Side-chain swaps in a minibinder against Capnocytophaga HigA

Target, the addiction module antidote protein HigA from Capnocytophaga: MITNKLVPFIATHPGEVIKDEIEARNISQQTFASLLGVEVSYLDELLNAKRNITVDIALLLEKELKIPASFWLNLQSQYNLDSREIEMKYAKTITKQQKQEQLVFEELLIN

Starting design, a 75-residue minibinder: SLEDRFVEKVKEVEGKSPEEAKKELVDFVKENFGESALSELAIRMIDRDVKKVKEGSEDRIIDYNRVILLPIKNQ

The site on HigA centred on a hydrophobic patch that included Val17, Ile67, Phe71 and Leu75. The target's acidic Glu16, Asp20 and Glu21 lay along one helix, Asp82 and Glu85 along another, and a loop contributed Val7 through Thr12. The starting binder met this surface with helix 3, helix 4 and the loop between them.

All structures were computed, and calculation rather than experiment decided whether a swap strengthened binding, weakened it or left it alone. Each candidate was made from, and compared with, the best design up to that point, called the reference.

The swap L41R, in binder helix 3, was strongly disfavored by the calculation. Leu41 had rested against the target's Val17, Glu21, Ile67 and Phe71, and with arginine there the binder could not be placed reliably. Burying a charge among mostly nonpolar neighbours was probably too costly, even with Glu21 nearby.

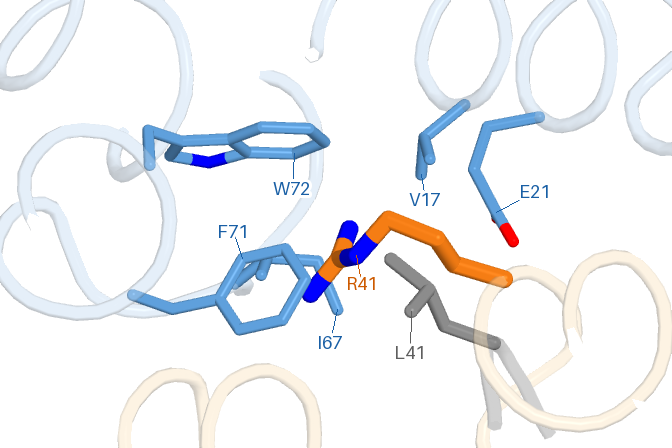
L41R laid onto the earlier design's pose, with the old side chain gray, the new one orange, and target Val17, Glu21, Ile67, Phe71 and Trp72 blue. Only one of the repeated predictions is pictured each time, with dashes for its possible hydrogen bonds; the description keeps to bonds found in a majority of the models.

A candidate combining R44K in helix 3 with P71R in helix 4 ranked far worse. The binder's Arg44 had formed a salt bridge with target Glu21 and touched Ala24, while its Pro71 had lain against target Phe71. The candidate had no dependable binding geometry. Lysine's shorter reach or the new charge beside the hydrophobic patch could have been responsible, but the two effects could not be separated.

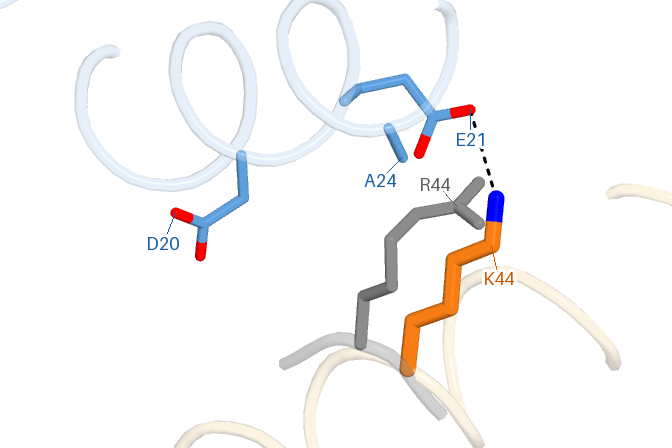
R44K with target Asp20, Glu21 and Ala24.

With D49Q, in helix 3, predicted affinity increased, and this candidate became the reference. Neither aspartate nor glutamine held a steady contact with the target here, so the contacts did not explain the gain. Removing a negative charge from a helix facing acidic target residues may have helped.

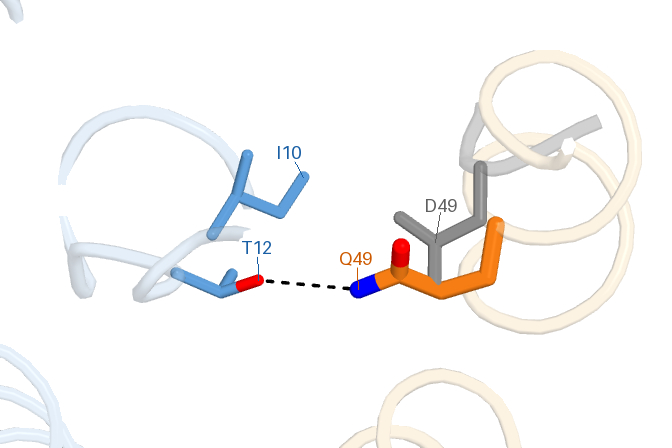
D49Q with target Ile10 and Thr12.

L41F was predicted to impair binding. Phenylalanine still met the target's Val17, Glu21, Ile67 and Phe71, but missed Trp72, which leucine reached in the current reference. The binder's Ala37 also lost target Lys66, and its Met45 and Asn74 no longer lay against Phe71. The larger, rigid ring seemed to fit the patch less well and to disturb the packing around it.

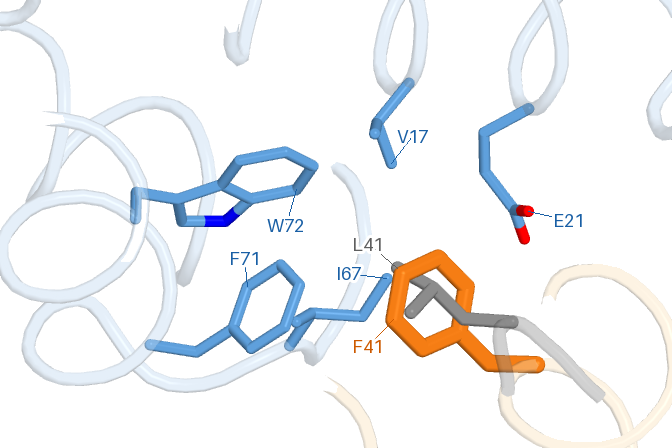
L41F among target Val17, Glu21, Ile67, Phe71 and Trp72.

The helix 2 swap F33L ranked better and was carried forward. Position 33 had no lasting contact with HigA before or after. Elsewhere, hydrogen bonds appeared from binder Arg66 to the backbone of target Leu6, and from binder Asn74 to the target's own Asn74. The effect was presumably indirect, perhaps an adjustment in how the binder's helices sat against each other.

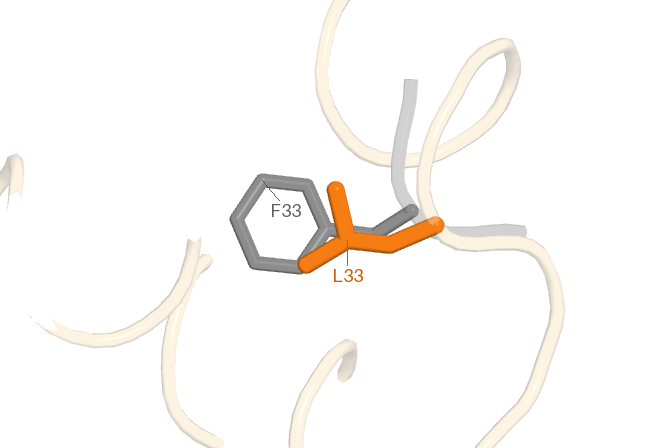
F33L, with no target residue near enough to be drawn.

Together, G56A in the binder's loop and Y64W in helix 4 were favored by the calculation, and both entered the reference. Neither new residue engaged the target steadily, although Tyr64 had touched target Leu6. The binder shifted, so that its Met45 reached target Val17, its Gln49 hydrogen-bonded to Thr12, and its Lys52 bonded to the backbone of Ala11. In exchange, binder Leu38 left Pro68, Arg48 lost its salt bridge to Glu16, and Arg66 lost its bond to Leu6. The new seating of helix 3 may explain the gain, but neither swap could be credited alone.

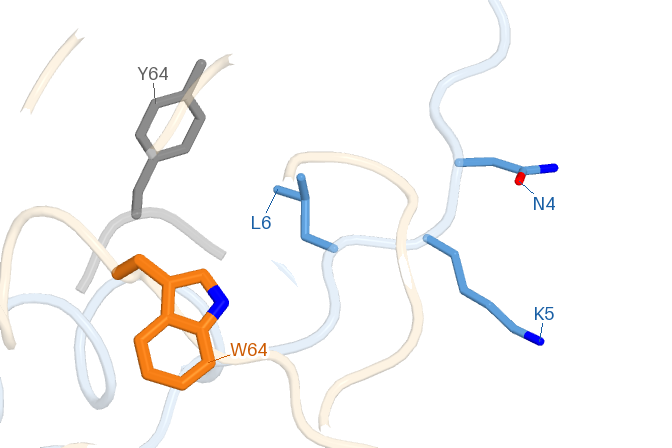
Y64W with target Asn4, Lys5 and Leu6.

Predicted affinity decreased sharply with Q49Y. Tyrosine leaned on target Ile10 but gave up glutamine's hydrogen bond to Thr12. The binder's Lys52 also lost its bond to Ala11 and its packing against Glu16, and its Arg60 left Pro8. Taken with the earlier aspartate, this suggested that position 49 suited a neutral polar side chain slim enough to leave its neighbours in place.

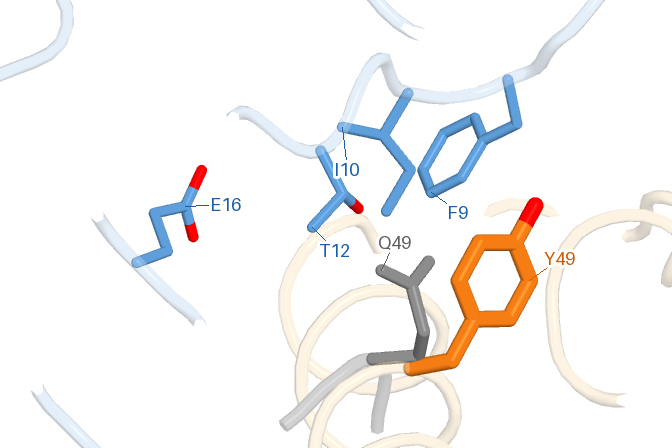
Q49Y with target Phe9, Ile10, Thr12 and Glu16.

K52Y, one turn further along helix 3, ranked far below the reference. Lysine had lain along target Ile10 and Glu16, hydrogen-bonded to the Ala11 backbone and formed a salt bridge with Glu16. Tyrosine kept only Ile10. The binder moved, its Met45 leaving Val17 and its Arg60 trading Pro8 and Ile10 for Phe9. Binder Arg48 picked up a salt bridge to Glu16, but this apparently could not replace a residue that tied the target's loop and acidic helix to the binder at once.

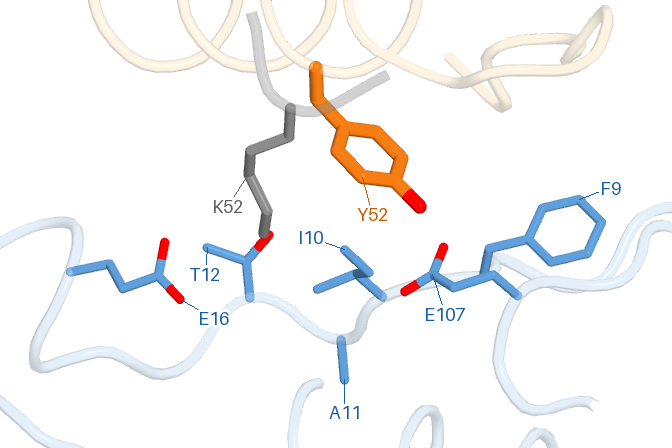
K52Y with target Phe9, Ile10, Ala11, Thr12 and Glu16.

In the binder's loop, I61M was predicted to impair binding greatly. Ile61 had nestled against target Val7 and Phe9 while its backbone hydrogen-bonded to that of Pro8. Methionine only grazed Val7 and Phe9, the backbone bond disappeared, and binder Arg60 lost Pro8. Since methionine is also hydrophobic, isoleucine's shape probably mattered: branching next to the backbone favors the extended conformation in which two chains can pair.

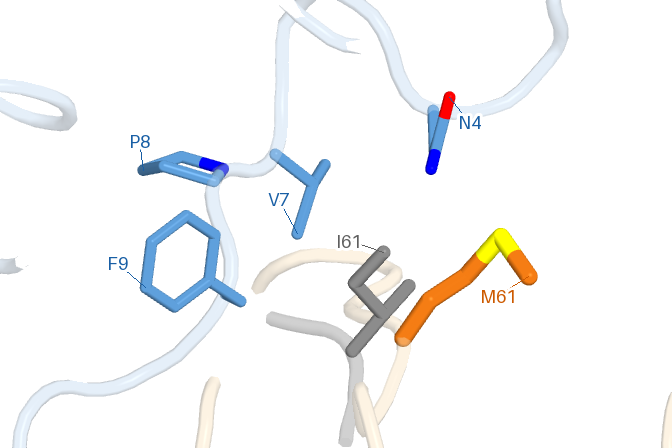
I61M with target Asn4, Val7, Pro8 and Phe9.

The L41A candidate ranked worse. Alanine made only faint contact with target Glu21 and Ile67 and fell short of Val17, Phe71 and Trp72. Binder Leu38 gained a contact with Phe71, but helix 4 lost hydrogen bonds to the target's Gln78 and Asn74. A methyl group likely left much of leucine's space unfilled.

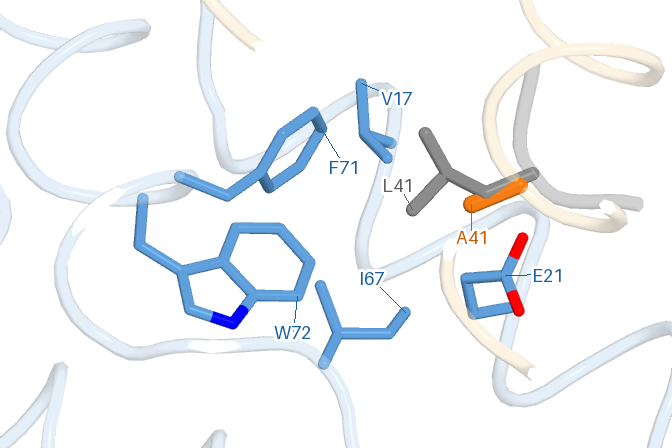
L41A among target Val17, Glu21, Ile67, Phe71 and Trp72.

I61T was heavily disfavored by the calculation. Threonine merely brushed target Val7, Pro8 and Phe9, without the backbone pairing. Binder Lys52 gained a hydrogen bond to Thr12 but stopped packing against Glu16, and binder Asp63 lost Phe9. Threonine branches as isoleucine does but is smaller and polar, so branching alone appeared insufficient.

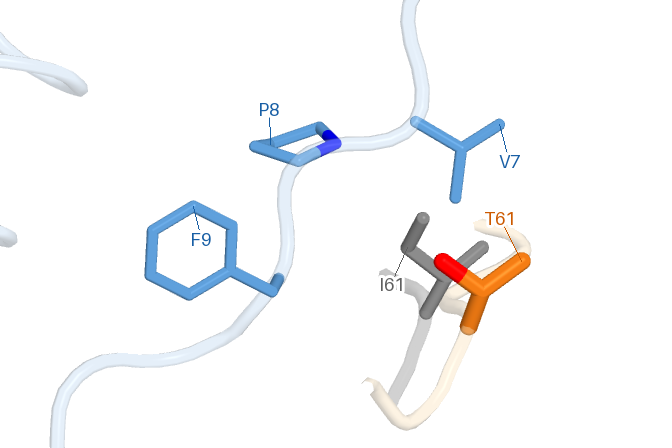
I61T with target Val7, Pro8 and Phe9.

At the same position, I61N brought a large decrease in predicted affinity. Of isoleucine's contacts, asparagine retained just a trace with target Val7, and the binder's nearby Arg60 and Asp63 came away from Pro8 and Phe9. Methionine, threonine and asparagine had all lost the backbone bond, suggesting that it depended on a side chain both nonpolar and well fitted to the target's loop.

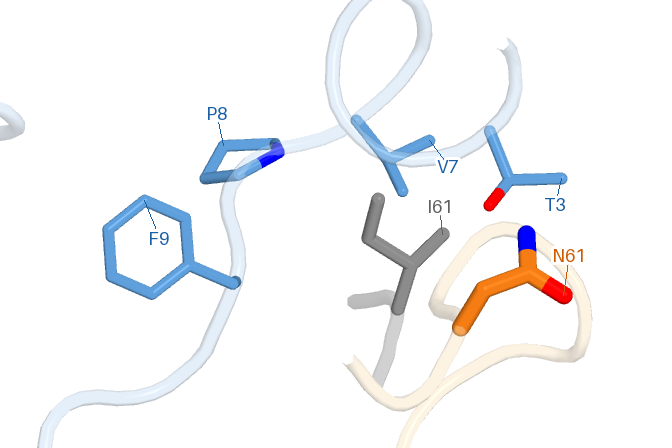
I61N with target Thr3, Val7, Pro8 and Phe9.

M45S, in helix 3, ranked much worse. Methionine had spanned target Val17 and Phe71, whereas serine found no regular partner. Binder Leu41 also lost Trp72, and binder Lys52 lost its Ala11 bond and its packing against Glu16. A long nonpolar side chain here probably both covered the patch and steadied the helix on either side.

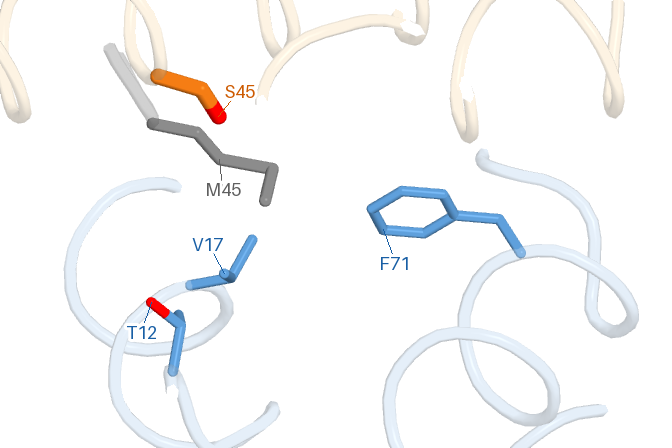
M45S with target Thr12, Val17 and Phe71.

L38M, near the start of helix 3, was predicted to improve binding and joined the reference. Leucine had been touching only target Ile67, while methionine reached Ile67, Pro68 and Phe71. Its longer, flexible chain seemed to cover more of the edge of the hydrophobic patch, enough to outweigh a lost hydrogen bond from binder Asn74 to the Phe71 backbone.

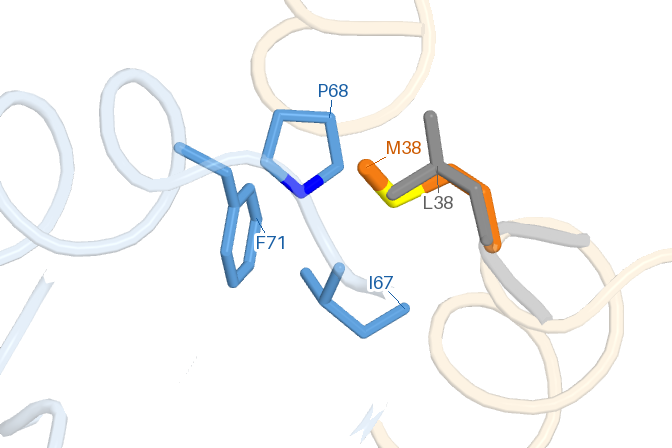
L38M with target Ile67, Pro68 and Phe71.

With L41E, predicted affinity decreased steeply. Glutamate still touched target Val17 and Phe71, but lost Ile67 and Trp72 and brought its negative charge close to Glu21. The binder's Met45, Lys52 and Ile61 each lost some packing too. Repulsion, added to the cost of stripping water from a carboxylate, was the likely cause. Neither sign of charge had suited this position.

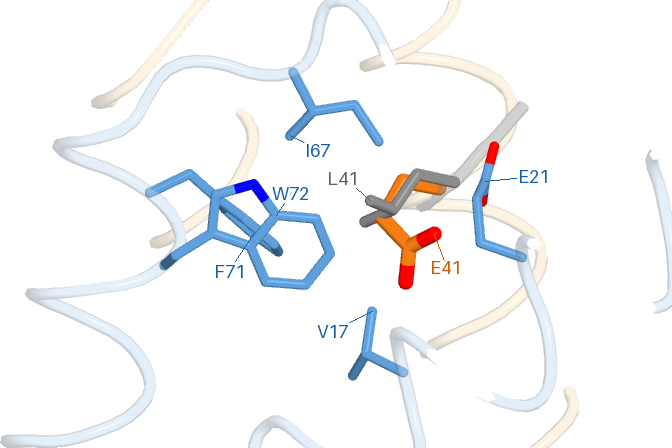
L41E among target Val17, Glu21, Ile67, Phe71 and Trp72.

The R44I candidate was strongly disfavored by the calculation. Arginine had paired with target Glu21 and rested on Ala24, despite the like charge of Arg25 nearby. With isoleucine, no trustworthy complex emerged from which to read new contacts. A short nonpolar side chain cannot form the salt bridge, which plausibly mattered more than any relief from Arg25.

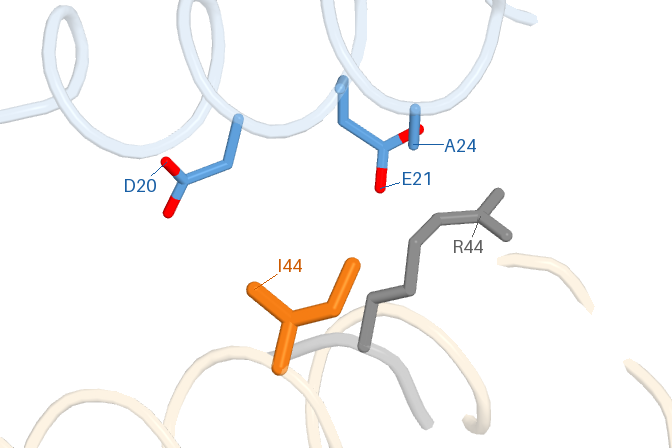
R44I with target Asp20, Glu21 and Ala24.

Pairing L41F with the helix 4 swap R66K gave a candidate that ranked far worse. Phe41 again missed target Trp72. Arg66 had formed salt bridges with target Asp82 and Glu85, lain against Phe9 and made a backbone hydrogen bond with Gln78, whereas lysine only bridged to Asp82 and touched Gln78. The binder shifted, and its Met38 lost Ile67, Pro68 and Phe71. Because L41F alone had already been disfavored in an earlier reference, the share due to R66K remained uncertain.

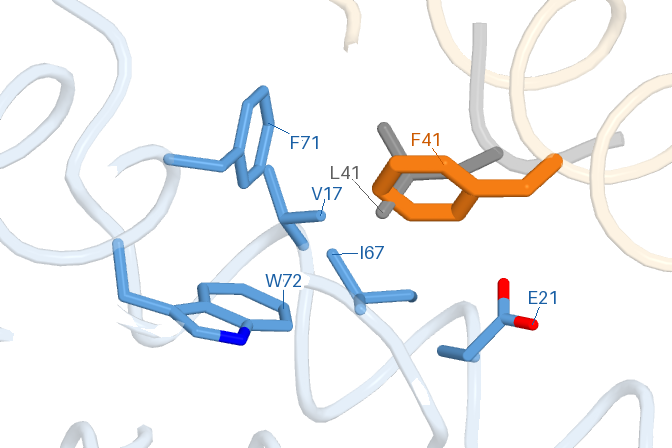
L41F in the double swap, with target Val17, Glu21, Ile67, Phe71 and Trp72.

The best design overall carried F33L, L38M, D49Q, G56A and Y64W. It ranked far better than the starting design, and its interface was predicted with confidence.

Final design: SLEDRFVEKVKEVEGKSPEEAKKELVDFVKENLGESAMSELAIRMIDRQVKKVKEASEDRIIDWNRVILLPIKNQ

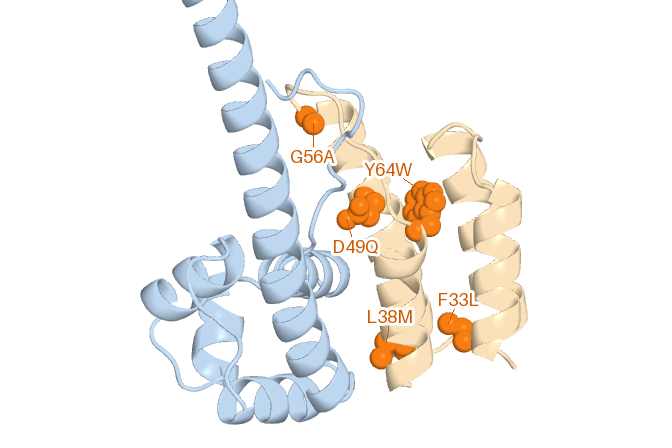
The whole final complex, with the target pale blue, the binder pale orange, and side chains that differ from the start as orange spheres.

For this target, the predictions favored a nonpolar stripe along binder helix 3, with Met38, Leu41 and Met45 together covering the target's Val17, Ile67, Pro68, Phe71 and Trp72. At position 41, leucine ranked above smaller, aromatic and charged alternatives. Beside the stripe, they favored long positive side chains facing the target's acidic helix, with binder Arg44 on Glu21 and Lys52 on Glu16, and a neutral Gln49 bonding to target Thr12. In the binder's loop they favored the branched, hydrophobic Ile61, which fitted against target Val7 and Phe9 while its backbone paired with Pro8 and Ile10.

Helix 4 completed the modelled interface, with Arg66 bridging to target Asp82 and Glu85, and binder Leu70, Pro71 and Asn74 gathered around target Phe71, though none of these was varied alone. The changes to avoid, by these predictions, were a charge at 41, a small polar residue at 45, loss of the arginine at 44, a bulky ring such as tyrosine at 49 or 52, and a polar or unbranched replacement at 61.